Interviewer: What surface does the binder cover on this target, a bacterial four-helix bundle protein?

Designer: A largely hydrophobic patch spanning two helices and their adjoining loops, with polar side chains around it. No lab measurement is involved: every structure and effect here comes from computer prediction.

Interviewer: The target sequence is MFIPGICLCDCVGDGVSECVGEQKISDPTQLEVYKMAHELTILIYKLTANFPKEELFGLSSQMKRAASSICANLMEGSYRNNTKEFRQFCGIARGSAGELKYFLILSSDLGYLDKNIAMGLITKTDTISKMIYGLIKSLERKI

The starting minibinder, 72 residues long, is MPDYDGLSLAELERALRITESQIRITRSFLAGYPGDDDDGRRIRAGARRFLRSALRRAARLRRLVREARARQ

Co-folded model of the target and the binder:
Amino acid sequence: MFIPGICLCDCVGDGVSECVGEQKISDPTQLEVYKMAHELTILIYKLTANFPKEELFGLSSQMKRAASSICANLMEGSYRNNTKEFRQFCGIARGSAGELKYFLILSSDLGYLDKNIAMGLITKTDTISKMIYGLIKSLERKI
Amino acid sequence: MPDYDGLSLAELERALRITESQIRITRSFLAGYPGDDDDGRRIRAGARRFLRSALRRAARLRRLVREARARQ
């Protein structure tokens, strides 16, 4: 797991510090959790394209939003260059994983997804959630 | 095999549409889901069993829809 924001220095007084330059660090696309969430999002887009048409603006739309929001929030948090803000966006990303999990359960209960498919996707979503939680706890130690 | 006895034409057509959607979704999953570890192999095997069942259900539903339409 990659840990962004390795150095948070309070370098007041000189306006420029060695720590500021070294804190331009993490590309969240290098995080394993980002890669896993991106792959899951692509699969969600492919699967929901085949949901019944009445779900186009309902369940299909909500699942794609929840899935894509995981990566989107990790990316936005990294652009803030502030460990507290990055942690906050990781929290939002984890919330989106929770939403996606609910929609996967619902899709299975409505009969759109086979139970085995839903379980596989839920397991991957739970793994992503746990990895984001580990990232959050790592960031909390640096705040 | 699910019991389709007593379903109206509209109910049979709805069941067929859902079953065809299940087939397309399951095929898309099998094409895109990695399955090289024990969990993945287990999930894919379950998805393949479901696909075979869905294909049989769709074939039966197509016959029942044809028969119901002929009675109208």

I25, in the binder's first helix, rests against target N50, F51 and Y112. Would I25V give me a better binder?

Designer: Yes, a better one by prediction, so it joins the parent sequence. Valine touches target L47, N50 and F51. One carbon shorter, it probably fits this spot more comfortably.

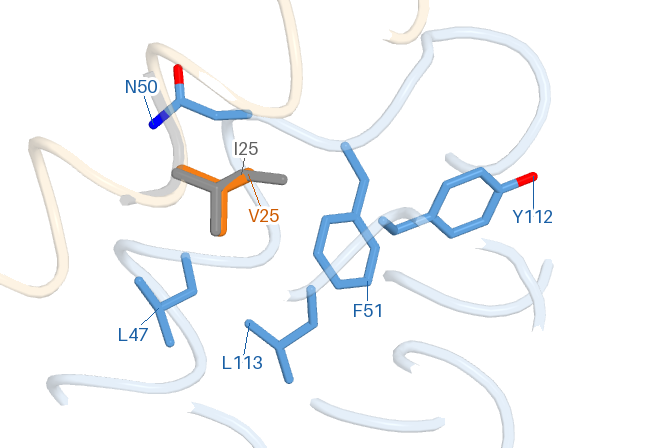
I25V with target L47, N50, F51 and Y112, showing the old side chain in gray, the new in orange and target residues in blue. Throughout, dashed lines are the polar contacts of just the one model drawn; the text counts only contacts that most of the models share.

Interviewer: V25W/G46A replaces that valine and a second-helix glycine that grazes target D114 and N116. Would binding stay the same?

Designer: No, predicted binding falls sharply, and no reliable complex emerges. Tryptophan may be too bulky, though the alanine could contribute.

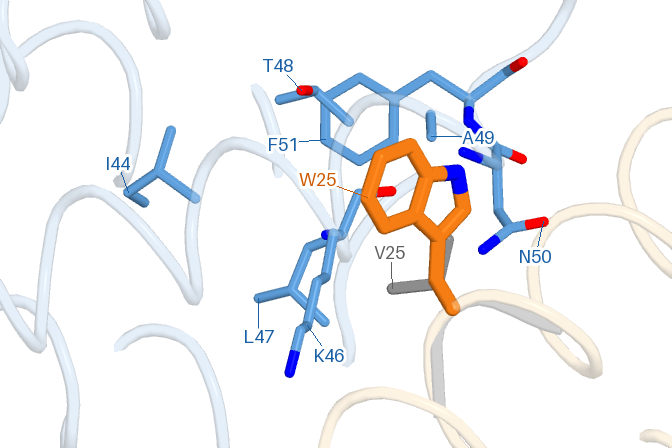
V25W overlaid on the parent's pose, near target L47, N50 and F51.

Interviewer: Binder I43, in the second helix, lies against target G120. Does I43M outperform the parent sequence?

Designer: No, it is predicted to underperform. Methionine reaches target I117, G120 and L121, and binder Y33 gains contacts, but binder T26 leaves target I117 and binder R14 loses its salt bridge. The longer side chain may disturb the surrounding fit.

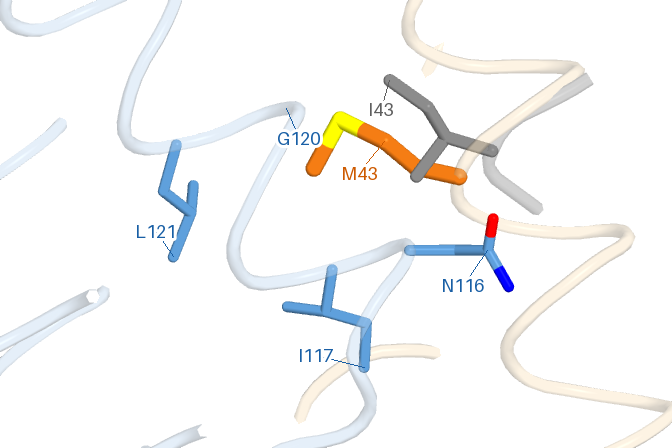
I43M with target N116, I117, G120 and L121.

Interviewer: That salt bridge links R14, in the first helix, to target E54. Does R14K reduce binding?

Designer: No, predicted binding holds. Lysine makes no lasting target contact, so the bridge appears dispensable. The parent keeps arginine.

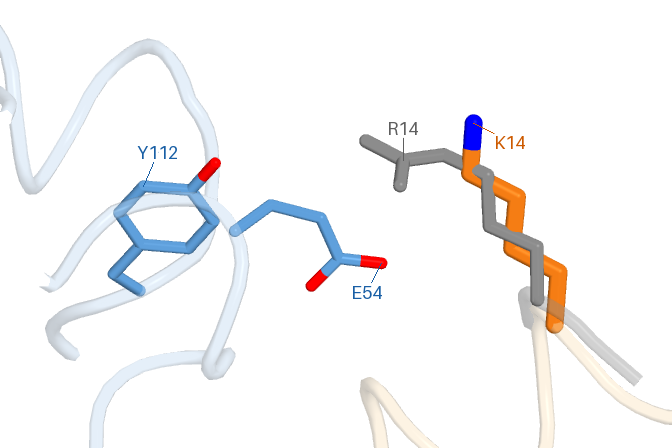
R14K with target E54 and Y112.

Interviewer: First-helix F29 sits against target L43, L47 and I117, while the binder's loop residue Y33 brushes target L43, G120, L121 and K124. Is F29G/Y33V better or worse?

Designer: Far worse in the prediction, with no convincing docked position. Removing both rings probably uncovers much of the hydrophobic patch, and glycine may also loosen the helix.

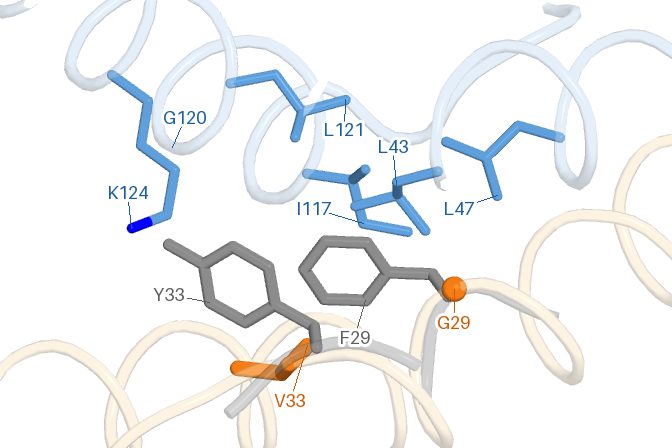
F29G/Y33V overlaid on the parent's pose, near target L43, L47, I117 and L121.

Interviewer: V25M/I43S changes the valine on target L47, N50 and F51 and the isoleucine on target G120. Would ordering it get me a better binder?

Designer: No, a much worse one is expected. The binder docks differently, with methionine on target L106, D109 and L110 and serine skimming target G98, K101 and Y102. Either crowding at 25 or lost hydrophobic bulk at 43 could be responsible.

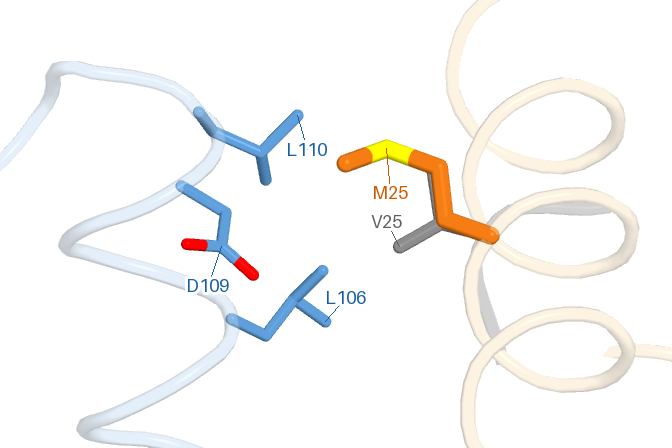
V25M with target L106, D109 and L110, the parent overlaid on the new pose.

Interviewer: Y33 only lightly meets target L43, G120, L121 and K124. With Y33F alone, would binding stay the same?

Designer: Yes, it is predicted to stay about level. Phenylalanine settles against target L43, and the hydroxyl seems unnecessary. The parent keeps tyrosine.

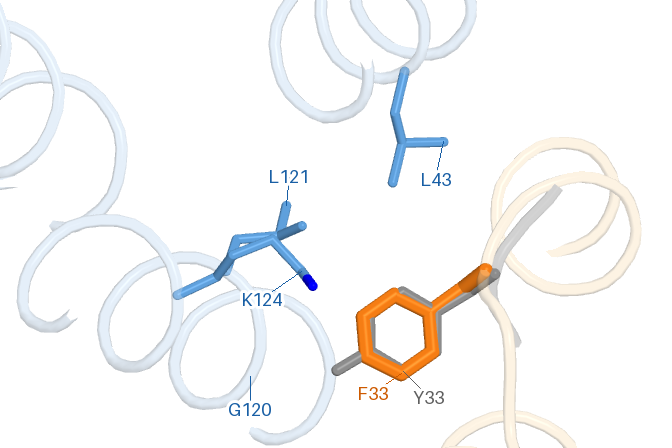
Y33F with target L43, G120, L121 and K124.

Interviewer: First-helix R24 leans on target N50, and F29 on target L43, L47 and I117. Is it fair to say R24Q/F29Y beats the parent?

Designer: No, it falls far behind in the prediction. The binder shifts, leaving glutamine without a steady partner and tyrosine on target Y102 and I105. A hydroxyl may be unwelcome in the original hydrophobic site, but losing arginine could matter too.

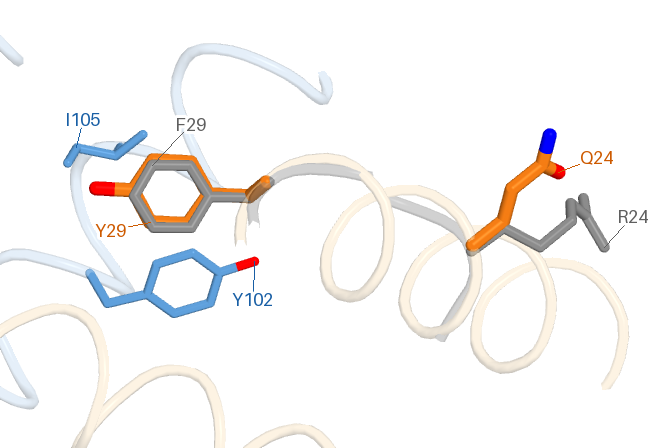
R24Q/F29Y with target Y102 and I105, the parent overlaid on the new pose.

Interviewer: First-helix S28 grazes target K46, L47 and N50, and second-helix A47 rests on target I117. Does S28A/A47D weaken binding?

Designer: Yes, predicted binding drops steeply, and the binder cannot be placed with confidence. Aspartate would put a negative charge against hydrophobic I117 and near the target's acidic D114. That is the likelier cause, although neither mutation appears alone.

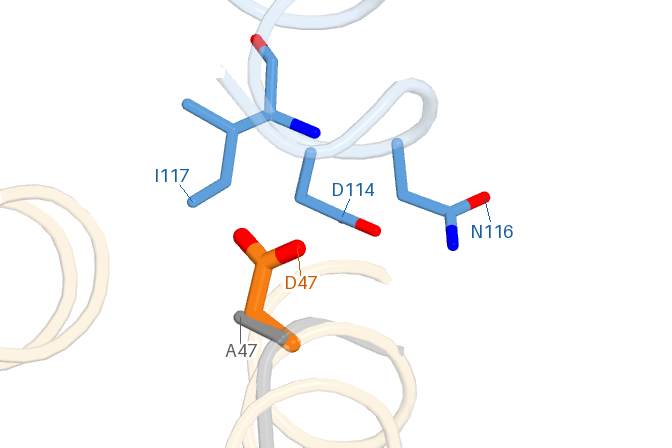
A47D overlaid on the parent's pose, near target D114, N116 and I117.

Interviewer: S21, in the first helix, hydrogen-bonds to the backbone of target N50 and touches target P52. Does S21W make a better or a worse binder?

Designer: A much worse one, as modelled. Tryptophan still touches P52, but the hydrogen bond disappears, as does binder R14's salt bridge. Since R14K loses that bridge harmlessly, the missing hydrogen bond or the added bulk is the more plausible cause.

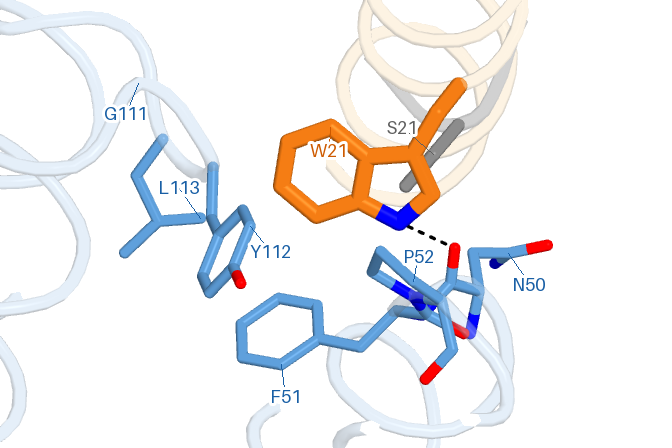
S21W with target N50, F51, P52 and Y112.

Interviewer: S28 has only a glancing hold on target K46, L47 and N50. Would S28V give me a better binder?

Designer: Yes, predicted binding improves, and the parent sequence takes it. Valine nestles against K46 and L47, although binder V25 loses target L47 and binder F29 loses target L43. A small hydrophobic group probably suits leucine and the carbon stem of lysine better than serine does.

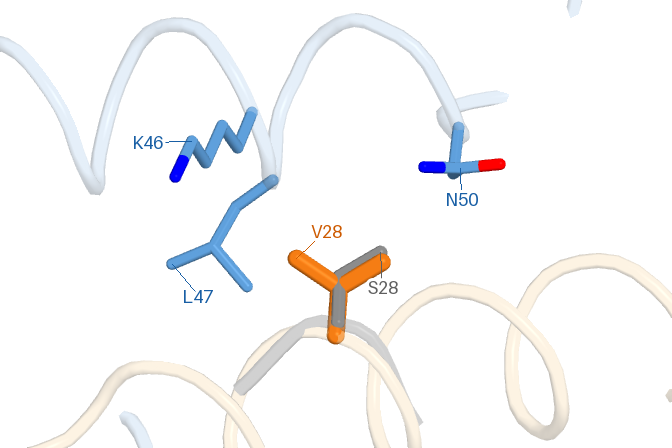
S28V with target K46, L47 and N50.

Interviewer: S21 still holds target N50 and P52, and F29 now lies on target I117 and L121. Would S21D/F29V leave binding unchanged?

Designer: No, a large decrease is predicted, with no dependable binding position. Aspartate cannot donate a hydrogen bond as serine can, and valine has less reach than phenylalanine. Either could do the damage.

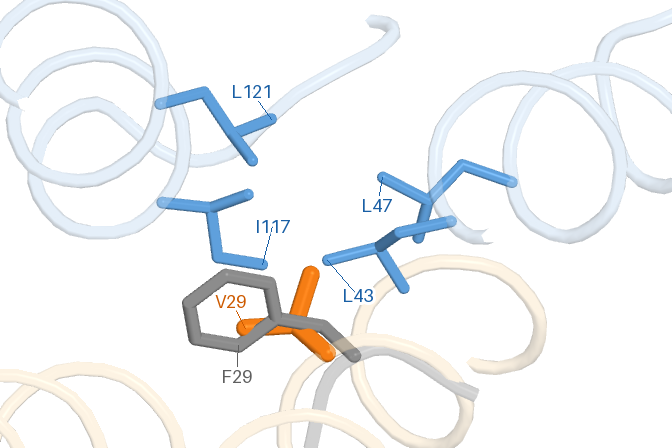
F29V overlaid on the parent's pose, near target L43, L47, I117 and L121.

Interviewer: In this parent, Y33 rests against target G120 and K124. Does Y33H outperform it?

Designer: No, it is predicted to do far worse. The binder sits differently, and histidine keeps no steady target contact. Given that phenylalanine is tolerated in the earlier parent, this position probably needs a larger, less polar ring than histidine's.

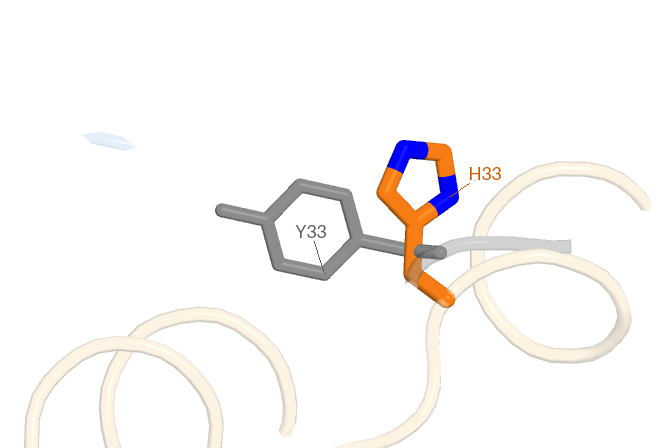
Y33H, with the parent overlaid on the new pose and no target residue close enough to draw.

Interviewer: Second-helix F50 lies against target D114. Does F50L reduce binding?

Designer: Yes, heavily, according to the prediction. Leucine still touches D114. Binder I43 gains a backbone hydrogen bond to target N116, while binder S21 loses target P52. These small shifts don't explain so large a drop.

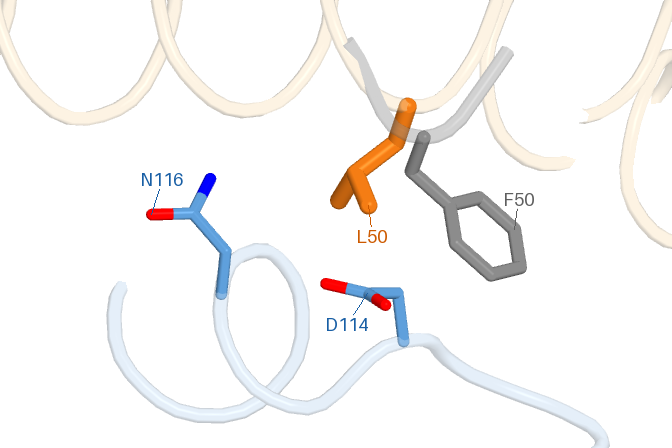
F50L with target D114 and N116.

Interviewer: Neither I18 nor A31, both in the first helix, keeps steady contact with the target. Is I18L/A31E better or worse?

Designer: Better by prediction, so both mutations enter the parent sequence. Leucine reaches target Y112, while glutamate finds no regular partner. The added hydrophobic contact may help, but glutamate could act through charge or helix stability, so the credit stays with the pair.

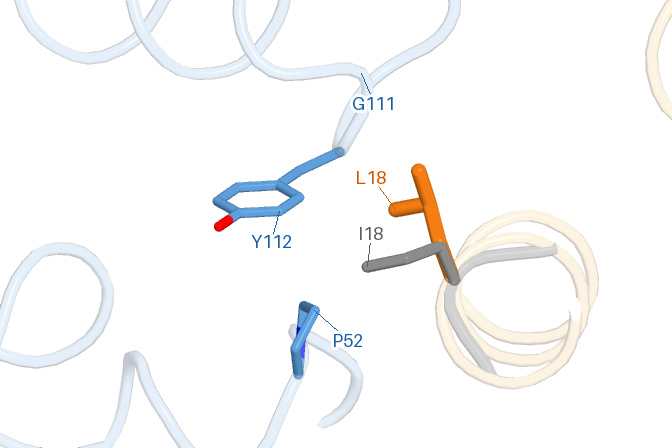
I18L with target P52, G111 and Y112.

Interviewer: R24 now hydrogen-bonds to target N50 as well as leaning on it, and F29 covers target I117 and L121. Would R24E/F29P be a better binder to order?

Designer: No, it is predicted to be much worse, with no trustworthy complex. Proline removes the aromatic ring and tends to break helices, while glutamate reverses the charge beside N50. Their effects can't be separated.

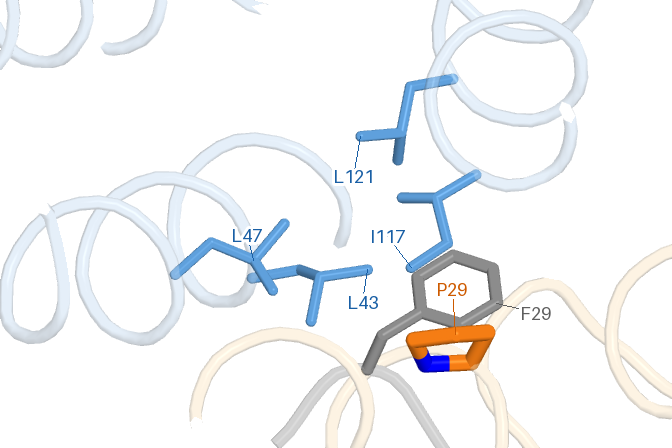
F29P overlaid on the parent's pose, near target L43, L47, I117 and L121.

Interviewer: G32, in the first helix, just brushes target L43. If G32Q were the only difference, would binding stay the same?

Designer: Yes, roughly the same in the prediction, so glycine stays. Glutamine touches and hydrogen-bonds to target K46, and binder V25 regains target L47. However, binder F29 loses target L121 and Y33 loses target G120, so the gains and losses may cancel.

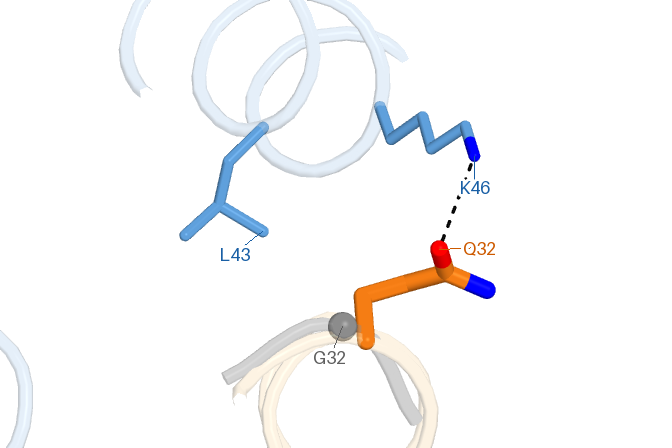
G32Q with target L43 and K46.

Interviewer: Which design comes out best overall?

Designer: The one carrying I18L/I25V/S28V/A31E. It is predicted to bind far better than the start, with a confidently modelled interface.

Its sequence is MPDYDGLSLAELERALRLTESQIRVTRVFLEGYPGDDDDGRRIRAGARRFLRSALRRAARLRRLVREARARQ

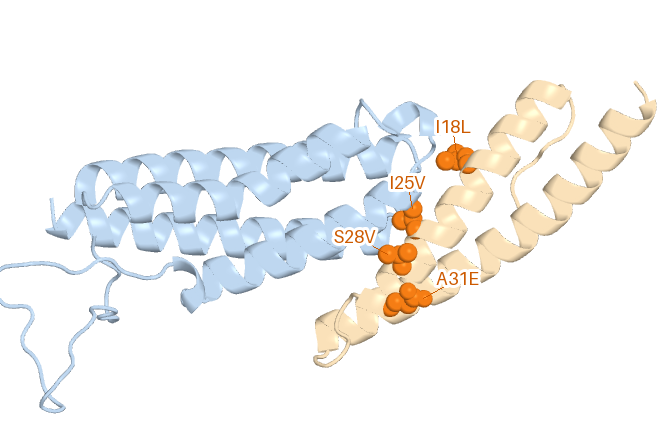
The final complex, with the target in pale blue, the binder in pale orange and the side chains at 18, 25, 28 and 31 as orange spheres.

Interviewer: What does this target want from a binder?

Designer: The predictions favor compact hydrophobic side chains along the first helix: V25 against target N50 and F51, and V28 against target K46 and L47. They also favor L18 on target Y112, at least together with E31.

Aromatic rings are preferred at binder 33, tyrosine or phenylalanine, and at binder 50, phenylalanine beside target D114. F29 on target I117 and L121 is worth keeping too, although its replacements all come with a second mutation. In the second helix, keep I43 against target G120 and small, uncharged A47 against target I117.

The polar anchors are binder S21, bonded to the backbone of target N50, and R24, bonded to the same residue. Binder Q22 bonds to the backbone of target G111 and T26 touches target I117, but neither is varied.

The predictions argue against tryptophan at 21, histidine at 33, methionine at 43 and leucine at 50. Less certainly, they discourage bulk at 25 and a negative charge at 47. The salt bridge from binder 14 and an extra hydrogen bond from binder 32 appear to add little.